# Side-chain preferences along an exposed strand of Hda

A phenylalanine on an exposed β-strand marked the middle of the binding site on the DnaA regulatory inactivator Hda from Sutterellaceae. A 73-residue minibinder was modelled against this surface and altered in successive rounds, each compared with the best design so far, the baseline. All structures and changes in binding were computed, and none was measured in the laboratory.

Target sequence: MRFEQLPLDIVMEPAATLDNFIVGANGGALTCLRQMQEKGEPQLIYLWGESGVGKTHLAVAMGLKENDVPAFSADRLRYAVDDVDTLTEEGLDRLFALINEVRVHPGATLVMTGKKSPAEKFVRPDICTRLTWGAVFHIKPLEGDMWKAIAAQAKERGIEVTAEAENWMKNYLPRDIKTLSQLLNEMDRELLAKKKATVTIPALKAWLTKHGENL

Starting binder: DLIERIERLLPEKNNVFMGREPDFPDNIVFYVKDPDSPDSGDGYYEDAQFSKEYLSRYTDEQLEELIEGISKQ

Folding the sequences together gives this model.
């Protein structure tokens, strides 16, 4: 079935919102982001942490529209810039300008993401200082209870993961929320097609055979 | 004073600790007790950093809501 690797359909993922972010240990960040969304303050938030912790989800929820740093426009109040640690010097120049423009326009907001704390001085000093002008949050992974989070996500979709299936996943799958969410999307589609509601070990093994040899 | 306001609003159980960032001395850092930390560990991790300018604009209600969100695990 190798050629039957159909083009990956864009799985219908819900739009990233603050309401569908799995909170974990990030309650402070979510509260601050909701205050920004509702009241326009703080005007600047920098979110940092390891890859895969949900920074891009939060950036999209807060207005990320471009792959690059947008110019400020009086007609737009919501900005986001993902992965500031990957910007070129020209990108950093644009970010510098955007931060300054947002700060002087009441109601305008900017969310930025990156991998490192500003205290690590990972980019030039004028940017590191500006990253701290509002609020800075360290976004934590779902380290303590990732399986509760996965189970809750499955339940929200109307599917059940048995205890034995959950234990199997712990032993054989990467502990990566993006990968596990993608698995649930595929299981949701397969279980619906078969009029079933339960993720079983045979279904997980079939999925792993399709994806795991190439991981 | 902002520090006194924050100290009054910190939870009685003391799972949130306020500190400073040496590289950004005008900022306040909130640390949170890791409930899964071993007894012998430091038991805290940095959750949030704020400029004093921004926190001084917050009402007590906004500060309480923020601190409550930070303290939940």
């Amino acid at each position: 079935m190798r050629f039957e690797q159909l083009p990956l359909d864009i799985v219908m993922e819900p739009a990233a919102t603050l309401d569908n972010f799995i909170v974990g240990a990030n309650g402070g960040a979510l509260t601050c982001l909701r205050q920004m969304q509702e009241k326009g303050e703080p005007q600047l938030i920098y979110l940092w942490g390891e890859s895969g912790v949900g920074k891009t989800h939060l950036a999209v929820a807060m207005g990320l529209k471009e792959n690059d740093v947008p110019a400020f426009s009086a007609d737009r109040l919501r900005y986001a810039v993902d992965d500031v640690d990957t910007l070129t010097e020209e990108g950093l120049d644009r970010l510098f300008a955007l931060i300054n423009e947002v700060r002087v326009h009441p109601g305008a907001t900017l969310v930025m993401t990156g991998k490192k704390s500003p205290a690590e001085k990972f980019v030039r000093p004028d940017i590191c200082t500006r990253l701290t002008w509002g609020a800075v949050f360290h976004i934590k992974p779902l380290e303590g209870d990732m399986w509760k989070a996965i189970a809750a996500q499955a339940k929200e979709r109307g599917i059940e993961v048995t205890a034995e299936a959950e234990n199997w996943m712990k032993n054989y799958l990467p502990r990566d929320i993006k990968t596990l969410s993608q698995l649930l999307n595929e299981m949701d589609r397969e279980l619906l097609a078969k009029k079933k509601a339960t993720v079983t070990i045979p279904a997980l093994k079939a999925w792993l055979t399709k994806h795991g040899e190439n991981l | 004073d902002l520090i006194e306001r924050i100290e009054r609003l910190l939870p009685e159980k003391n799972n949130v600790f306020m500190g400073r960032e040496p590289d950004f001395p005008d900022n306040i850092v909130f640390y949170v007790k890791d409930p899964d930390s071993p007894d012998s560990g430091d038991g805290y991790y940095e959750d949030a950093q704020f400029s004093k300018e921004y926190l001084s604009r917050y009402t007590d209600e906004q500060l309480e809501e923020l601190i409550e969100g930070i303290s939940k695990q």

The binder's third strand paired with the target's backbone at Gly134, Val136 and His138, running past the target's Phe137. Its second and third helices and a loop met the surrounding surface.

## The middle of the paired strand

The first round changed the binder's phenylalanine 50, which rested against the target's Cys32, Ala135 and Phe137, to threonine. With this swap installed, the design was predicted to be an inferior binder. Thr50 kept Ala135 and hydrogen-bonded to the target's Gly134 backbone, but reached neither Cys32 nor Phe137. A small polar group probably could not replace the ring's hydrophobic cover.

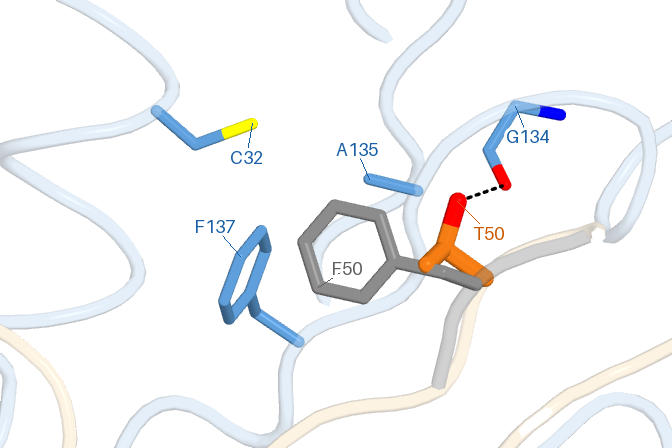
Phenylalanine 50 to threonine near Cys32, Gly134, Ala135 and Phe137, with the old side chain gray, the new one orange and target residues blue. The close-ups each come from a single predicted structure, whose polar contacts are dashed; the text follows the consensus of the predictions, so the two can differ.

On the same face of the binder's strand, alanine 48, which touched the target's Phe137, became valine. The variant was modelled as associating less readily than the baseline. It could not be placed on the target with confidence, so its contacts were unknown; a branched side chain may have been too bulky here.

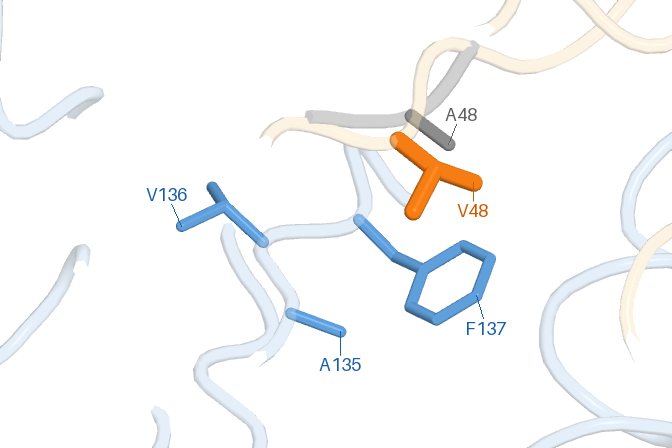
Alanine 48 to valine, with the target's Ala135, Val136 and Phe137.

## The flanking helix and loops

Glutamate 64, in the binder's third helix and without a persistent target contact, was shortened to aspartate. The predicted result was an improvement in binding, and the swap was carried forward. Asp64 made no lasting contact either, although the binder's Tyr54 gained a hydrogen bond to the target's Gln43, and its Tyr58 and Gln62 gained contacts with the target's Gln35. Any benefit was presumably indirect.

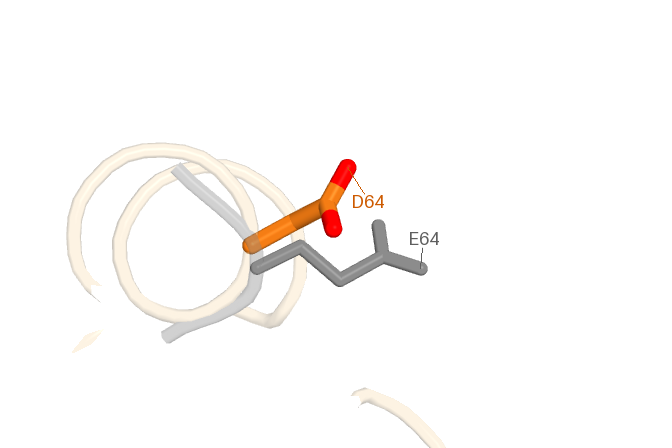
Glutamate 64 to aspartate, with no target residue close enough to draw.

Proline 22, a binder loop residue also lacking regular contact with Hda, was changed to lysine. Compared with the baseline, the variant showed essentially no change in predicted affinity and was not kept. The lysine likewise found no partner, which may explain why its charge mattered little.

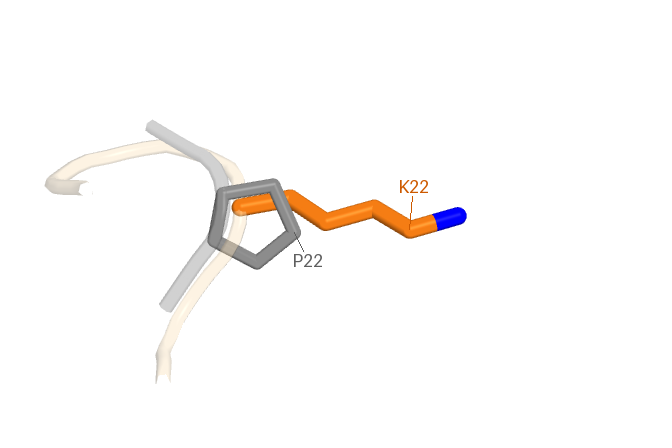
Proline 22 to lysine, with no target residue within drawing range.

The binder's loop residue tyrosine 58, which lay against the target's Gln35 and hydrogen-bonded to it, became serine. Modelling suggested better binding, and this design became the baseline. Ser58 had no stable contact, but the binder's Tyr54 exchanged the target's Gln43 for Gln35. The binder's Gln62 and Leu66 settled against the target's Gln35 and Thr31, respectively, while its Phe50 lost Cys32. Removing the ring may have let its neighbours fit more closely against the target's helix.

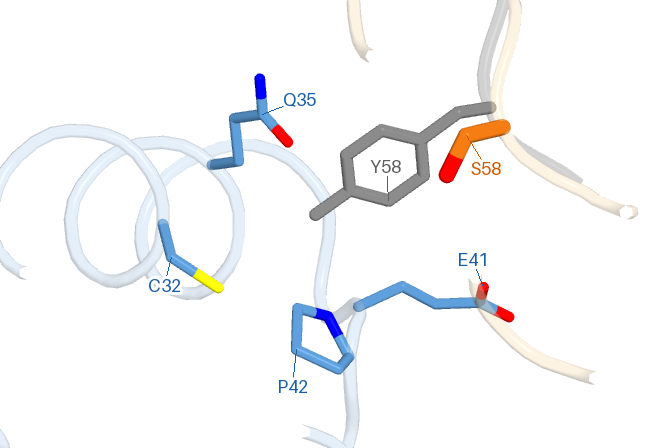
Tyrosine 58 to serine, with the target's Cys32, Gln35, Glu41 and Pro42.

## The strand and its neighbours

One round combined phenylalanine 50 to tryptophan with glutamine 62 to proline. The binder's Phe50 had covered the target's Ala135 and Phe137, while Gln62, in the third helix, had touched the target's Gln35 and made a backbone hydrogen bond with it. With both installed, the design was predicted to be a far inferior binder. Trp50 added Cys32 to its contacts, Pro62 kept only the backbone bond, and the binder's Tyr54 lost its bond to Gln35. The larger ring could have crowded the site, or proline could have strained the helix; the two effects could not be separated.

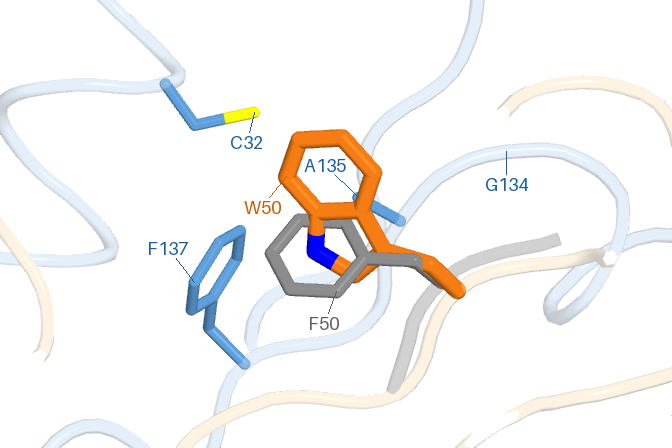
Phenylalanine 50 to tryptophan, with the target's Cys32, Gly134, Ala135 and Phe137.

Another round paired aspartate 47 to alanine with glutamine 49 to arginine. These binder residues made backbone bonds with the target's His138 and Val136, respectively, and Asp47 also formed a salt bridge with the target's Lys140. The variant was modelled as associating more readily, and both swaps were carried forward. The backbone bonds survived, the salt bridge disappeared, and Arg49 lay across the target's Thr132 and Val136. The binder's Glu46 gained contacts with the target's Trp48 and Ser117, and its Asp23 packed against the target's Lys121, while its Gln62 left Gln35. Closer packing along this side may have helped, but the round alone could not apportion credit.

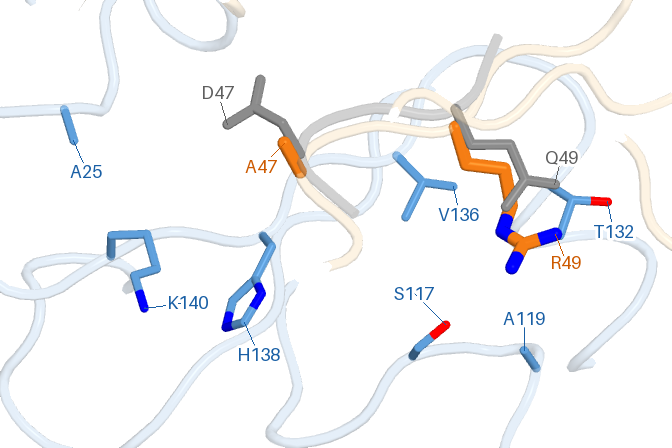
Aspartate 47 to alanine and glutamine 49 to arginine, with target residues including Thr132, Val136, His138 and Lys140.

The binder's new arginine 49, lying on the target's Thr132 and Val136, was then changed to phenylalanine. The predicted result was a large loss of binding. Phe49 retained both contacts and even reached the target's Pro118, although the binder's Glu46 lost the target's Trp48. A rigid, uncharged ring may have suited this partly polar surface less well than a flexible chain with a charged tip.

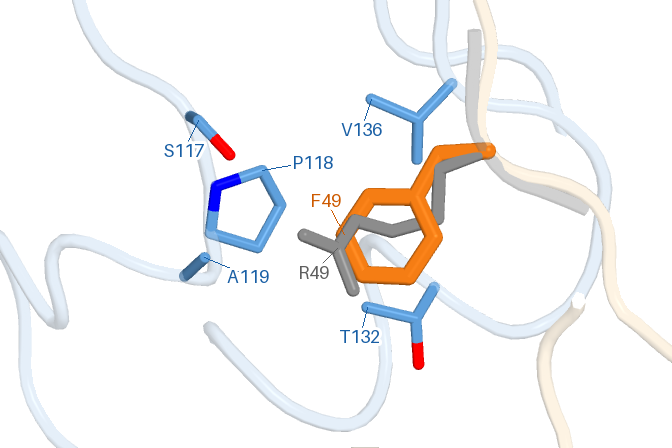
Arginine 49 to phenylalanine, with the target's Ser117, Pro118, Ala119, Thr132 and Val136.

Arginine 49 to histidine placed a smaller, polar ring at the same position. Relative to the baseline, this variant showed a large drop in predicted affinity. His49 still touched the target's Thr132 and Val136, but the binder's Glu46 lost Trp48 and Ser117, and its Asp23 no longer packed against Lys121. Both rings had fared poorly, suggesting that polarity could not substitute for arginine's reach, flexibility or charge.

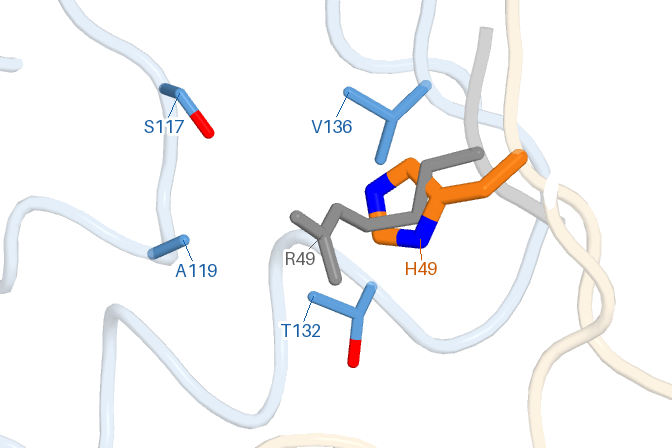
Arginine 49 to histidine, with the target's Ser117, Ala119, Thr132 and Val136.

## The C-terminal tail

The binder's lysine 72, which only grazed the target's Ala25, became methionine. The calculation suggested unchanged binding, and the baseline stood. Met72 made no lasting contact, while the binder's Gln73 gained a hydrogen bond to the Ala25 backbone. The position was probably too peripheral to matter.

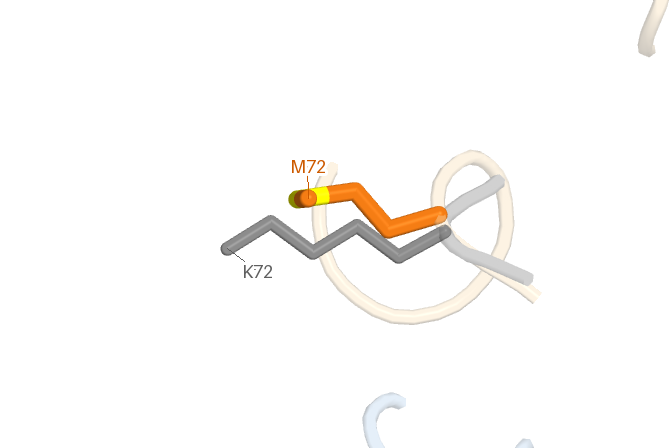
Lysine 72 to methionine, with no target residue near enough to show.

The binder's terminal glutamine 73, also just brushing the target's Ala25, was shortened to asparagine. With this swap installed, the design was predicted to be an equivalent binder, and it was not kept. Asn73 lost that faint contact, which had presumably contributed little.

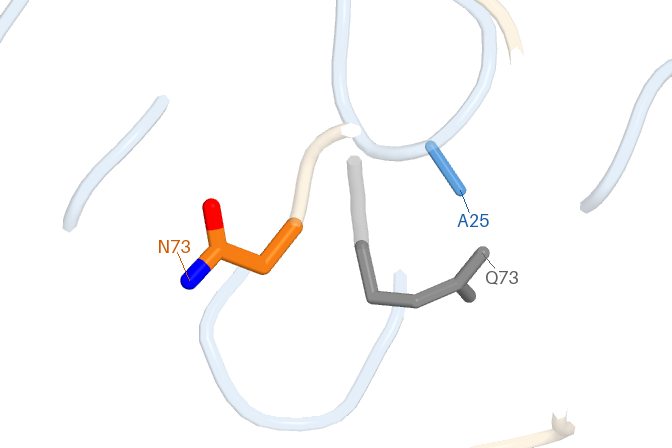
Glutamine 73 to asparagine, beside the target's Ala25.

## The ends of the strand and the second helix

Glutamate 46 to lysine reversed a charge on the binder's strand. The glutamate had rested on the target's Trp48, hydrogen-bonded to Ser117 and made a backbone bond with His138. The variant was modelled as associating less readily and was set aside. Lys46 merely skimmed His138, and the binder's Asp23 lost its salt bridge with the target's Lys121. Lysine could not accept hydrogen bonds as the carboxylate did, and may have been repelled by that nearby positive charge.

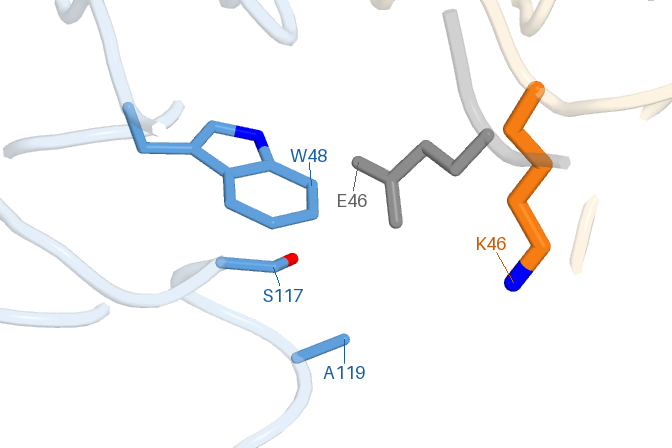
Glutamate 46 to lysine, with the target's Trp48, Ser117 and Ala119.

Alanine 47 to aspartate was then combined with glutamine 73 to asparagine. The binder's Ala47 had bonded to the target's His138 through its backbone, and Gln73 had brushed Ala25. The predicted result was a loss of binding, so neither swap was kept. Asp47 restored the salt bridge with the target's Lys140, and Asn73 lightly touched Ala25 and Lys140. Because Asn73 alone had been neutral, aspartate was the likelier cause. Its salt bridge may not have repaid the cost of shedding water from the charged group.

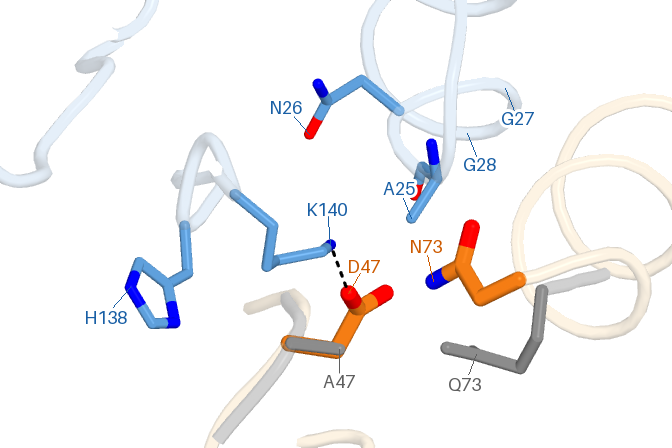
Alanine 47 to aspartate and glutamine 73 to asparagine, with target residues including Ala25, His138 and Lys140.

Tyrosine 54 to alanine was also paired with glutamine 73 to asparagine, at the tail near the target's Ala25. The tyrosine, in the binder's second helix, had hydrogen-bonded to the target's Gln35 and leaned on Pro42. Against the baseline, the variant showed no appreciable change in predicted affinity and was not adopted. Ala54 touched the target's Gly134, Asn73 still grazed Ala25, and the binder's Gln62 and Glu65 bonded to Gln35, perhaps compensating for the tyrosine. The binder's Glu46 lost Trp48 and Ser117 here without an evident net penalty, so those contacts alone did not explain the earlier declines.

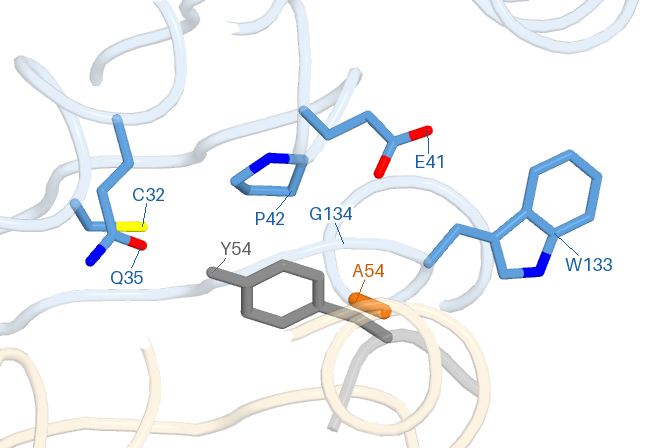
Tyrosine 54 to alanine, with target residues including Gln35, Pro42 and Gly134.

The binder's serine 51 became asparagine. The serine had touched the target's Trp133, hydrogen-bonded to its main chain and paired with the Gly134 backbone. Modelling suggested unchanged binding, and serine was retained. Asn51 lost the bond to Trp133 but packed against both residues and preserved the backbone pairing, which was probably the more important interaction.

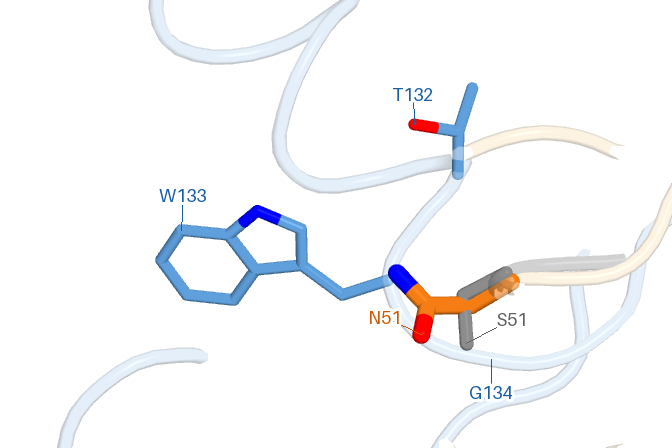
Serine 51 to asparagine, with the target's Thr132, Trp133 and Gly134.

## The interface as a whole

The best design carried aspartate 47 to alanine, glutamine 49 to arginine, tyrosine 58 to serine and glutamate 64 to aspartate. It was predicted to bind far better than the starting design, with a confidently modelled interface.

Final binder: DLIERIERLLPEKNNVFMGREPDFPDNIVFYVKDPDSPDSGDGYYEAARFSKEYLSRSTDEQLDELIEGISKQ

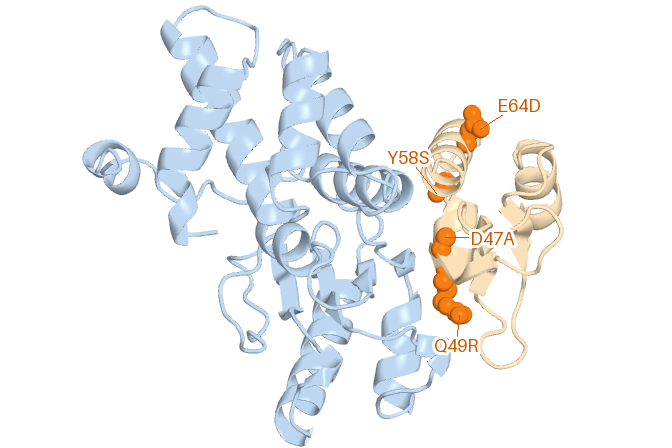
The final complex, with the target pale blue, the binder pale orange and side chains that differ from the start shown as orange spheres.

The predictions favored a binder strand paired with the target's Gly134, Val136 and His138. On the face meeting the target's Ala135 and Phe137, they favored alanine at binder position 48 and phenylalanine at 50. Elsewhere along the strand they favored glutamate at 46, probably alanine at 47, and arginine at 49 over the target's Thr132 and Val136, while 51 accepted either serine or asparagine.

Away from the strand, serine at binder position 58 and aspartate at 64 were preferred, apparently indirectly, and positions 22, 54, 72 and 73 tolerated the swaps tried. The binder's Phe24 packing and the salt bridges from its Asp23, Glu53 and Arg57 to the target's Lys121, Arg103 and Glu41 completed the modelled interface, but those positions were never varied.

The predictions argued against lysine at binder position 46, aspartate at 47, valine at 48, either ring tried at 49, threonine at 50, and tryptophan at 50 combined with proline at 62.